Mutations in a minibinder against a NUDIX hydrolase

The starting design was an 89-residue minibinder that lay with one of its strands alongside a strand of the target, a NUDIX hydrolase from a bacterium of the Terrabacteria group. All structures and changes in binding described here were computed, and none was measured.

Target sequence, possibly one domain of the protein: MPPAIGPRLSSRALLFDADGRLVLIRRRRPGSPSYLTTPGGGQEAGETPQQAVARECAEELGASITVGEVVYVSYTAGDHPSVQRFYLARLDSIDPTTRTGHEFSEPWRGSYETVRVDSDDAEALATLRPSELVTVLTGYGPYLAEQAASLT

Starting binder sequence: MISLKDFRVTFGDDEVDIEVTLNGDDVDEVEVELSPGGRRLLLIIITRDNNVFVIQFNLGGDDDVEVEVEVEVDDDDDVVIVRVRIRRR

A model of the two together, with the target as the first chain:
């Protein structure tokens, strides 16, 4: 095991719409079951994590958002450790025709569909990655939705 | 309100130390949940105004591990420090 390697960092949104539903991406790839993921990704040079989350939501969803604080951190140990930060966010507007990004120009890599789910609906969230997020959402999703609605 | 201030991971020979520092006032409840075998740790911090902060540690793999968790709440400085030590064998 190599000594002292830093974790890979990513930032994602727990994004809530005006009705308090969680806004997610359903990823479908050929030959694999579909799954849900949160919008987000890596940070570009010169960005804050909040700017990265806002940019990723614009690219992946066509969404304009208000970004709040980190409300969930996931650390994954192993040979390639990672830290994911999940920022509370409110959906301000969405126009899917403005989506961009490498994945939307390469349809052979599968499809990305925007979905909206009740944040405490464990069955609707069953394929969300990371799966541990589902446990937290079923217990605290409505609190998070209310806090997102209060963001200014 | 709770916000993340610092997240440090230190690797030793048979040990991983994680220290998370949060700015947090009015902490009401800290819940710690460790899965059987120590493969997953979930920490939930709730303020009196119902702000929620969650830290999840996925410590998985086939190795047996010992996990120690320490949570320090310093109301005077509005700081919460979470220390997790993971040792193999």
């Amino acid at each position: 095991m190599p000594p002292a390697i830093g974790p890979r960092l990513s930032s994602r949104a727990l994004l809530f719409d005006a009705d308090g539903r969680l806004v997610l991406i359903r990823r479908r790839r050929p030959g694999s079951p579909s799954y849900l993921t949160t919008p987000g990704g890596g940070q570009e040079a010169g960005e804050t994590p909040q700017q990265a989350v806002a940019r990723e939501c614009a690219e992946e969803l066509g969404a304009s958002i208000t970004v709040g604080e980190v409300v969930y951190v996931s650390y994954t140990a192993g040979d390639h450790p990672s830290v994911q930060r999940f920022y509370l966010a409110r959906l301000d507007s969405i126009d899917p025709t403005t989506r961009t990004g490498h994945e939307f120009s390469e349809p052979w890599r599968g499809s990305y569909e925007t979905v909206r789910v009740d944040s405490d609906d464990a069955e609707a969230l069953a394929t969300l990655r990371p799966s541990e997020l589902v446990t937290v959402l079923t217990g605290y999703g409505p609190y998070l939705a209310e806090q997102a609605a209060s963001l200014t | 309100m709770i916000s993340l201030k610092d997240f440090r991971v230190t690797f030793g020979d048979d040990e991983v130390d994680i220290e998370v520092t949060l700015n947090g006032d009015d902490v009401d409840e800290v819940e710690v949940e460790l899965s059987p075998g120590g493969r997953r740790l979930l920490l939930i911090i709730i303020t009196r105004d119902n702000n929620v902060f969650v830290i999840q540690f996925n410590l998985g793999g086939d190795d047996d591990v010992e996990v120690e968790v320490e949570v320090e709440v310093d109301d005077d400085d509005d700081v919460v420090i979470v220390r997790v030590r993971i040792r193999r064998r």

The binder's fifth strand paired with the target through backbone hydrogen bonds from V54, Q56 and N58 to the target's V71, V73, Y75 and A77. On one face of this shared sheet, the binder's F7, V9, I18, F53 and F57 covered a largely hydrophobic patch of the target made up of V70, V71, V73, Y75 and V83. On the other, the binder's L42, I44, I46 and V52 met the target's helical residues V136 and Y140, and the binder's R40 formed a salt bridge with the target's E132. Each round began from the running best and was compared with it.

Round 1 introduced F57->L on the pairing strand, where the phenylalanine had rested against the target's Y75. The mutation was predicted to be beneficial and was carried forward. Leucine kept the contact with Y75. Elsewhere in the binder, V52 reached the target's Y143 and N58 gained a hydrogen bond to the backbone of Y75, while I18 lost touch with that tyrosine. A smaller hydrophobic side chain may have let the paired strands settle together more easily.

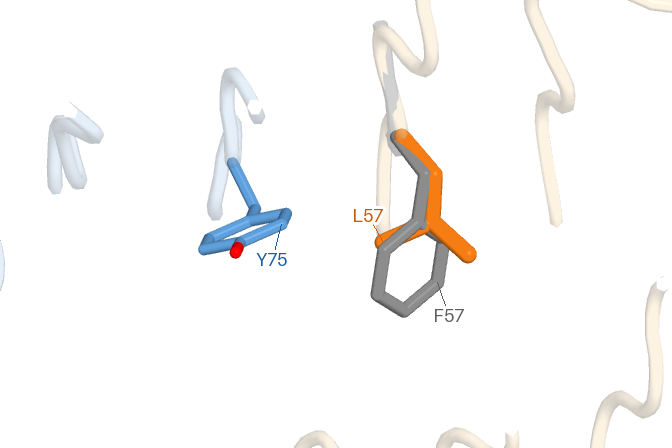
F57->L beside the target's Y75, with the old side chain in gray, the new one in orange and target residues in blue. In every panel, a dashed line is a polar contact in that particular model; a bond that most other predictions lack is treated as absent in the text.

Round 2 tested V52->I, near the start of the same strand. The valine lay against the target's Y140 and Y143, and its backbone was hydrogen-bonded to the target's Q147. The predicted effect was neutral, and valine was retained. Isoleucine touched the same tyrosines, and the backbone bond to Q147 passed to the binder's N50. The extra carbon apparently found nothing useful to add.

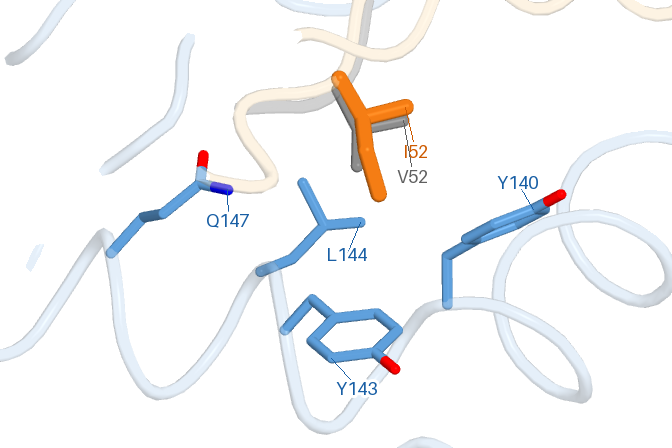
V52->I with the target's Y140, Y143, L144 and Q147.

In round 3 the mutation was N58->E, at the far end of the pairing strand. Besides its backbone pairing, the asparagine touched the target's T76 and made hydrogen bonds to S74, T76 and the backbone of Y75. The calculation disfavored the change, and it was dropped. Glutamate preserved the pairing and the contact with T76 but lost those additional hydrogen bonds, and the binder's V52 parted from Y143. An amide can both donate and accept hydrogen bonds, whereas a carboxylate only accepts them, which probably suited this polar site less well.

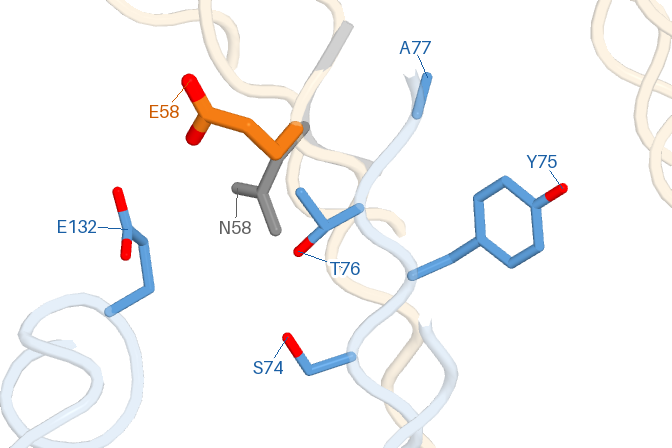
N58->E with the target's S74, Y75, T76, A77 and E132.

Round 4 combined R40->K + I55->T. The arginine, on the binder's fourth strand, leaned on the target's E132 and formed the salt bridge with it, while the isoleucine, on the pairing strand, only grazed the target's V73. The pair was predicted to be strongly deleterious and was discarded. The binder could no longer be placed on the target with confidence, so there were no new contacts to interpret. Lysine keeps the charge but has a shorter reach, and threonine brings a hydroxyl toward a hydrophobic patch. Either or both could have been responsible.

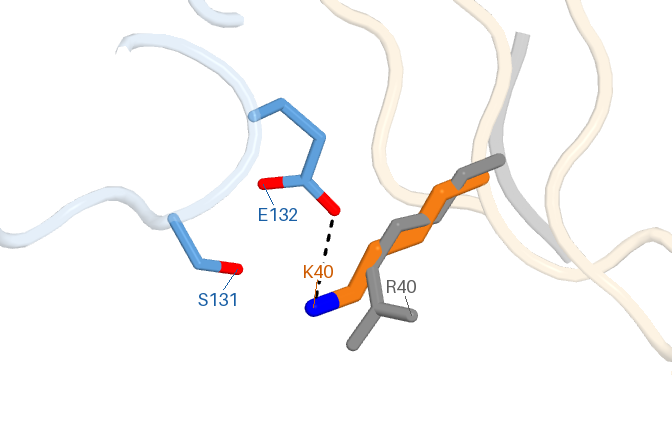
R40->K, one of the round's mutations, with the target's S131 and E132.

Round 5 paired F7->M + L57->V. In the model of the running best, F7 on the first strand made only marginal contact with the target's Y75, whereas L57 sat firmly against it. Together the mutations were predicted to be harmless but no improvement, and neither was kept. Methionine settled against the target's V73, valine all but withdrew from Y75, and the binder's I44 reached the target's V136. Gains and losses may have cancelled, although the separate effects were not resolved.

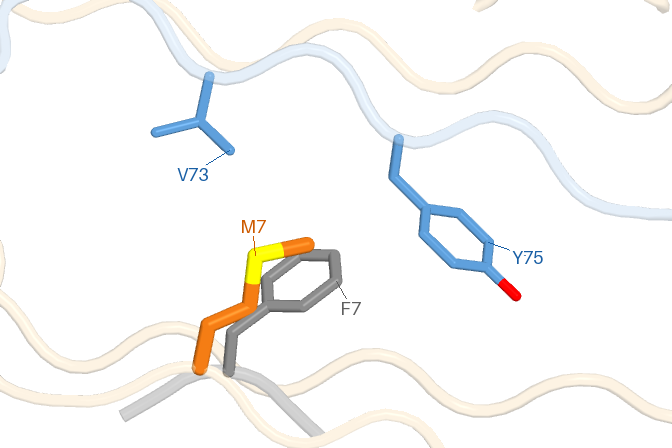
F7->M, one of the round's mutations, with the target's V73 and Y75.

The mutations of round 6 were F11->Y + V54->I. F11, on the first strand, just brushed the target's Y75. V54 was paired through its backbone with the target's V71 and V73, and its side chain met Y72 and V136. The predicted effect was positive, and both mutations entered the running best. Tyrosine only skimmed Y75 and P81 of the target, while isoleucine kept the valine's contacts and extended to Y140. The binder's I18 returned to Y75 and N58 gained a hydrogen bond to E132, but the R40 salt bridge disappeared, as did the contacts of L42 with V136 and I46 with Y140. Better filling of the space between the target's strand and helix is a plausible explanation, but neither mutation was tested alone.

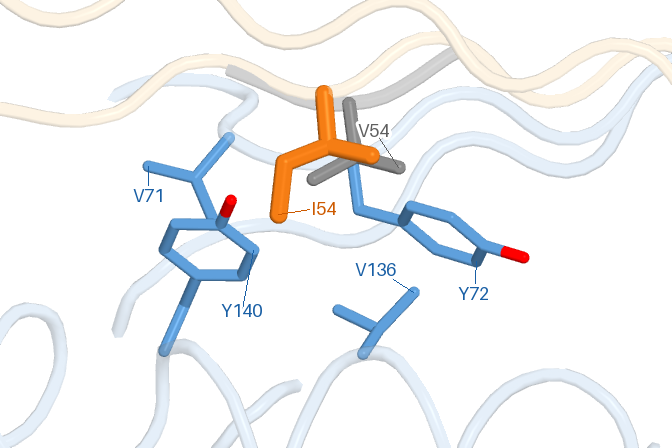
V54->I, one of the round's mutations, with the target's V71, Y72, V136 and Y140.

Round 7 returned to the pairing strand with I55->L, where the isoleucine still scarcely reached the target's V73. This mutation was favored by the calculation and was adopted. Leucine made full contact with V73. Toward the two ends of the strand, the binder's N51 gained a hydrogen bond to the target's Q147, and L59, in the following loop, came to rest on Y75. Leucine branches farther from the backbone than isoleucine does, which probably placed its bulk nearer the target's valine.

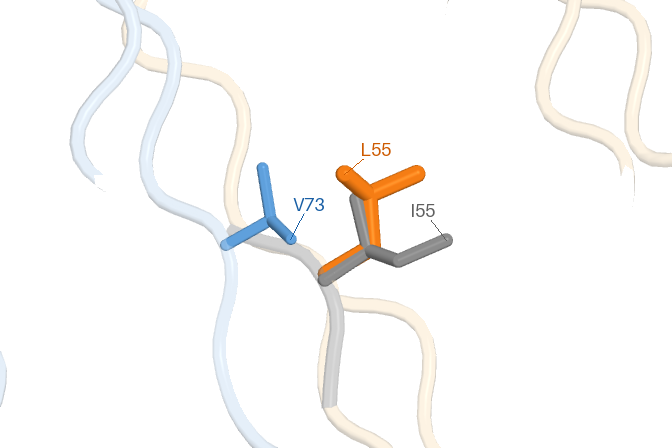
I55->L beside the target's V73.

Round 8 tried N58->D, replacing the asparagine that was hydrogen-bonded to the target's S74, T76 and Y75 backbone. It was predicted to be harmful, so asparagine stayed. Aspartate held the strand pairing and still touched T76, but lost the additional hydrogen bonds and put a negative charge near the target's E132. The binder's E31 gained a hydrogen bond to Y140, while L59 left Y75. Since aspartate is about the size of asparagine, this result and that for glutamate pointed to the neutral amide, more than length, as the useful feature.

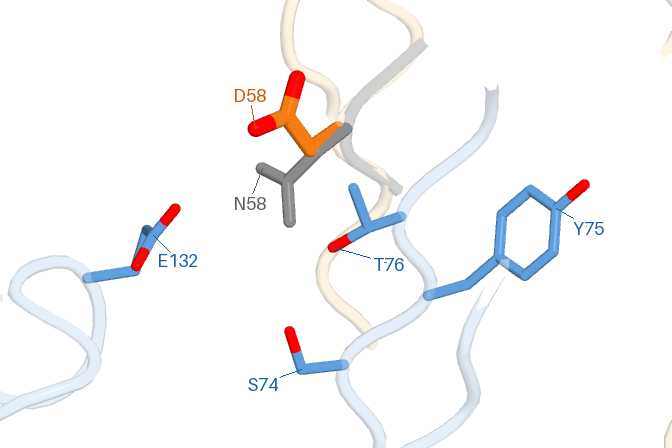
N58->D with the target's S74, Y75, T76 and E132.

In round 9, F53->L altered a pairing-strand residue whose ring spanned the target's V70, V71 and V73. The predicted effect was strongly negative, and the running best was unchanged. Leucine still met V70 and V71 but fell short of V73, and the binder's L59 again lost Y75. The broad ring seemed to be needed to cover this cluster of valines, even though the same substitution had been favored at position 57.

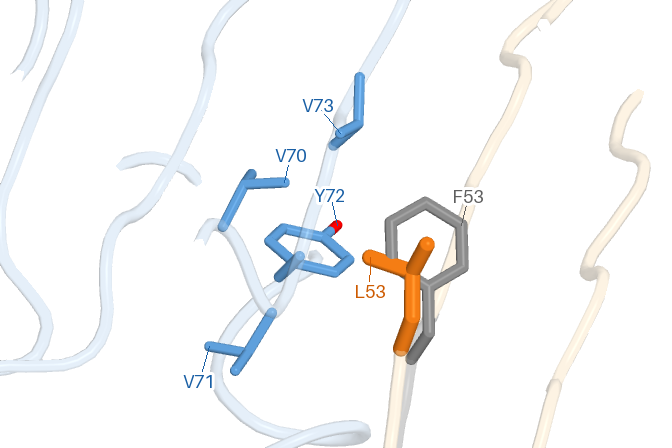
F53->L with the target's V70, V71, Y72 and V73.

Round 10 introduced V9->K on the first strand, where the valine lay against the target's Y75. The calculation heavily disfavored it, and it was not kept. Lysine still touched Y75, and the binder's Y11 gained a hydrogen bond to that residue. However, Y11 lost a contact with the target's P3, N51 lost its bond to Q147, and L59 came away from Y75. A long, charged side chain was probably costly to accommodate among the hydrophobic groups around the tyrosine.

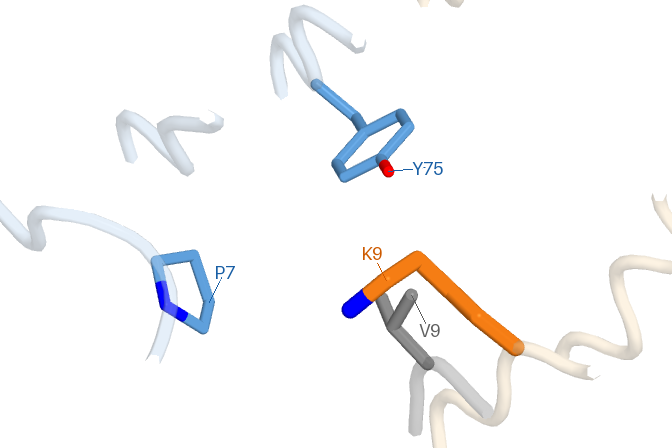
V9->K with the target's P7 and Y75.

Round 11 combined I44->T + F53->L. I44, on the fourth strand, rested on the target's Y140, and F53 covered V70, V71 and V73. The combination was predicted to be very harmful and was set aside. Threonine hardly reached Y140, and leucine again missed V73. The backbones of the binder's N50 and N51 formed hydrogen bonds to the target's Y143, while N51 let go of Q147 and Y11 of P3. Because F53->L alone had caused a large predicted loss, the effect of the threonine could not be judged.

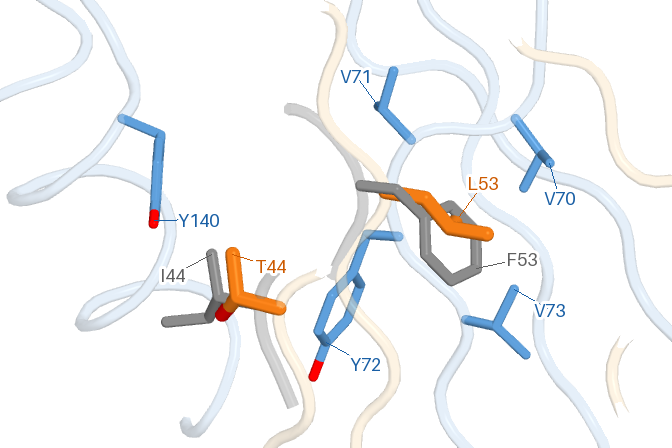
I44->T + F53->L with the target's V70, V71, Y72, V73 and Y140.

Round 12 made the mutation D13->Y in a binder loop, where the aspartate had no persistent contact with the target. It was predicted to be neutral and was not carried forward. Tyrosine found no lasting contact either, so the position was presumably too far from the target for its chemistry to matter.

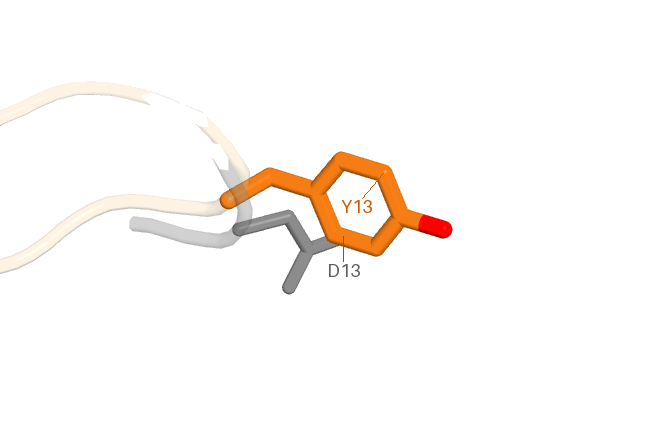
D13->Y, with no target residue near enough to be drawn.

Round 13 tested L57->F, which exchanged the leucine lying against the target's Y75 for the original residue. The reversal was predicted to be deleterious, and leucine remained. Phenylalanine also met Y75, but the hydrogen bond between the binder's N51 and the target's Q147 was lost. This agreed with round 1, although the contacts at position 57 itself did not explain the preference.

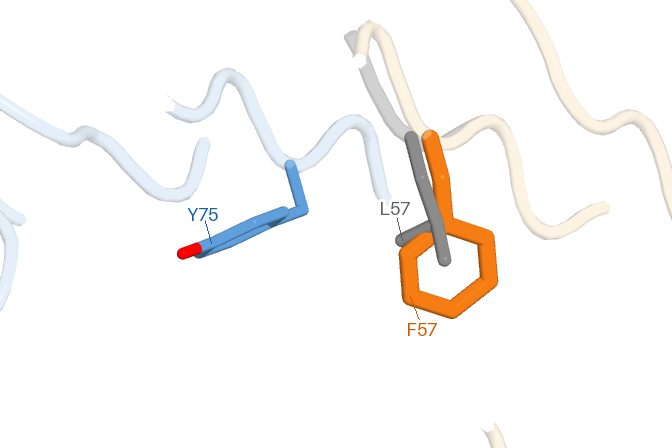
L57->F beside the target's Y75.

Round 14 joined K5->E + F53->L. K5, on the first strand, had no regular partner on the target, whereas F53 lay across V70, V71 and V73. The calculation went strongly against the pair, and neither was kept. Glutamate stayed clear of the target, and leucine once more lost V73. The binder's Y11 gave up P3 and gained a hydrogen bond to Y75, N50 made a backbone bond to Y143, and N51 separated from Q147. Given round 9, the loss of the ring was probably enough to account for the result.

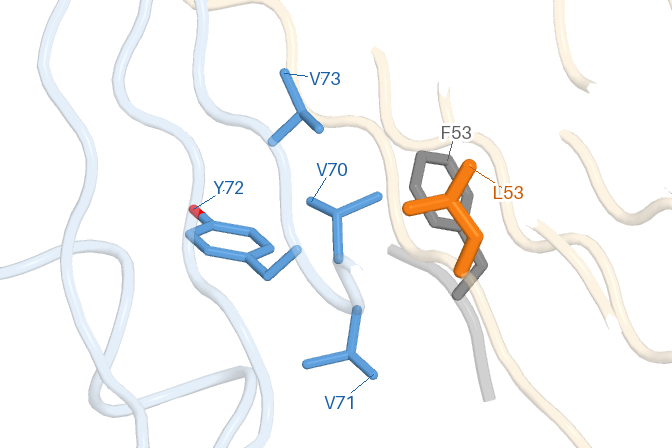
F53->L, one of the round's mutations, with the target's V70, V71, Y72 and V73.

In round 15, I44->M replaced the fourth-strand isoleucine that rested on the target's Y140. No appreciable effect was predicted, and isoleucine was retained. Methionine kept the contact with Y140, and the binder's N58 came up against the target's E132. The tyrosine appeared to accept either hydrophobic partner.

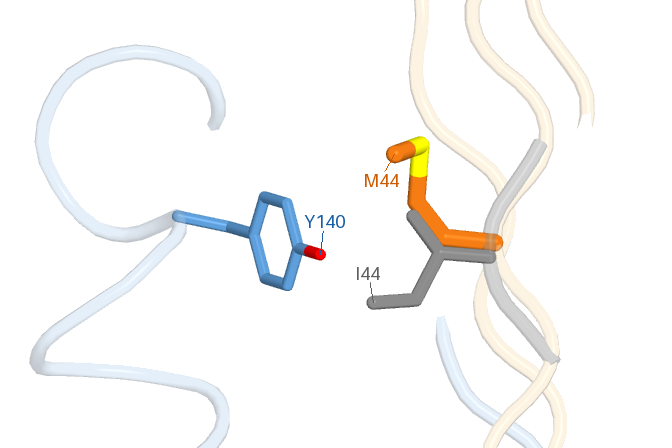
I44->M beside the target's Y140.

The best design overall was the one from round 7, carrying F11->Y + V54->I + I55->L + F57->L. It was predicted to bind far better than the starting design, and its interface was modelled with confidence.

Final binder sequence: MISLKDFRVTYGDDEVDIEVTLNGDDVDEVEVELSPGGRRLLLIIITRDNNVFILQLNLGGDDDVEVEVEVEVDDDDDVVIVRVRIRRR

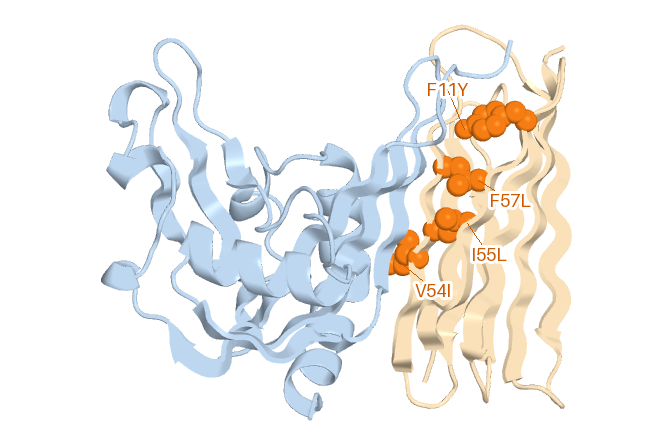
The whole final complex, with the target in pale blue, the binder in pale orange and the side chains that differ from the start as orange spheres.

For this target, the predictions favor a binder strand that pairs with the target's V71 to A77 through positions 54, 56 and 58, with hydrophobic side chains on both faces. Over the target's valines, they favor phenylalanine at binder position 53 and leucine at 55. Around the target's Y75, they favor leucine over phenylalanine at 57 and valine over lysine at 9, with the binder's F7, I18 and L59 completing the cover. On the helical side, the target's Y140 accepts valine or isoleucine at 52 and isoleucine or methionine at 44. Isoleucine at 54 also reaches it, but was favored only together with tyrosine at 11, which in the final model lay against the target's P2 and P3.

The polar contacts in that model come from the binder's N58 with the target's S74 and T76, Q56 with Y72, and N51 with Q147. Of these binder residues only N58 was varied, and the predictions favor its neutral amide. They argue against an acidic residue at 58, lysine at 9, leucine in place of the ring at 53, and the combination R40->K + I55->T.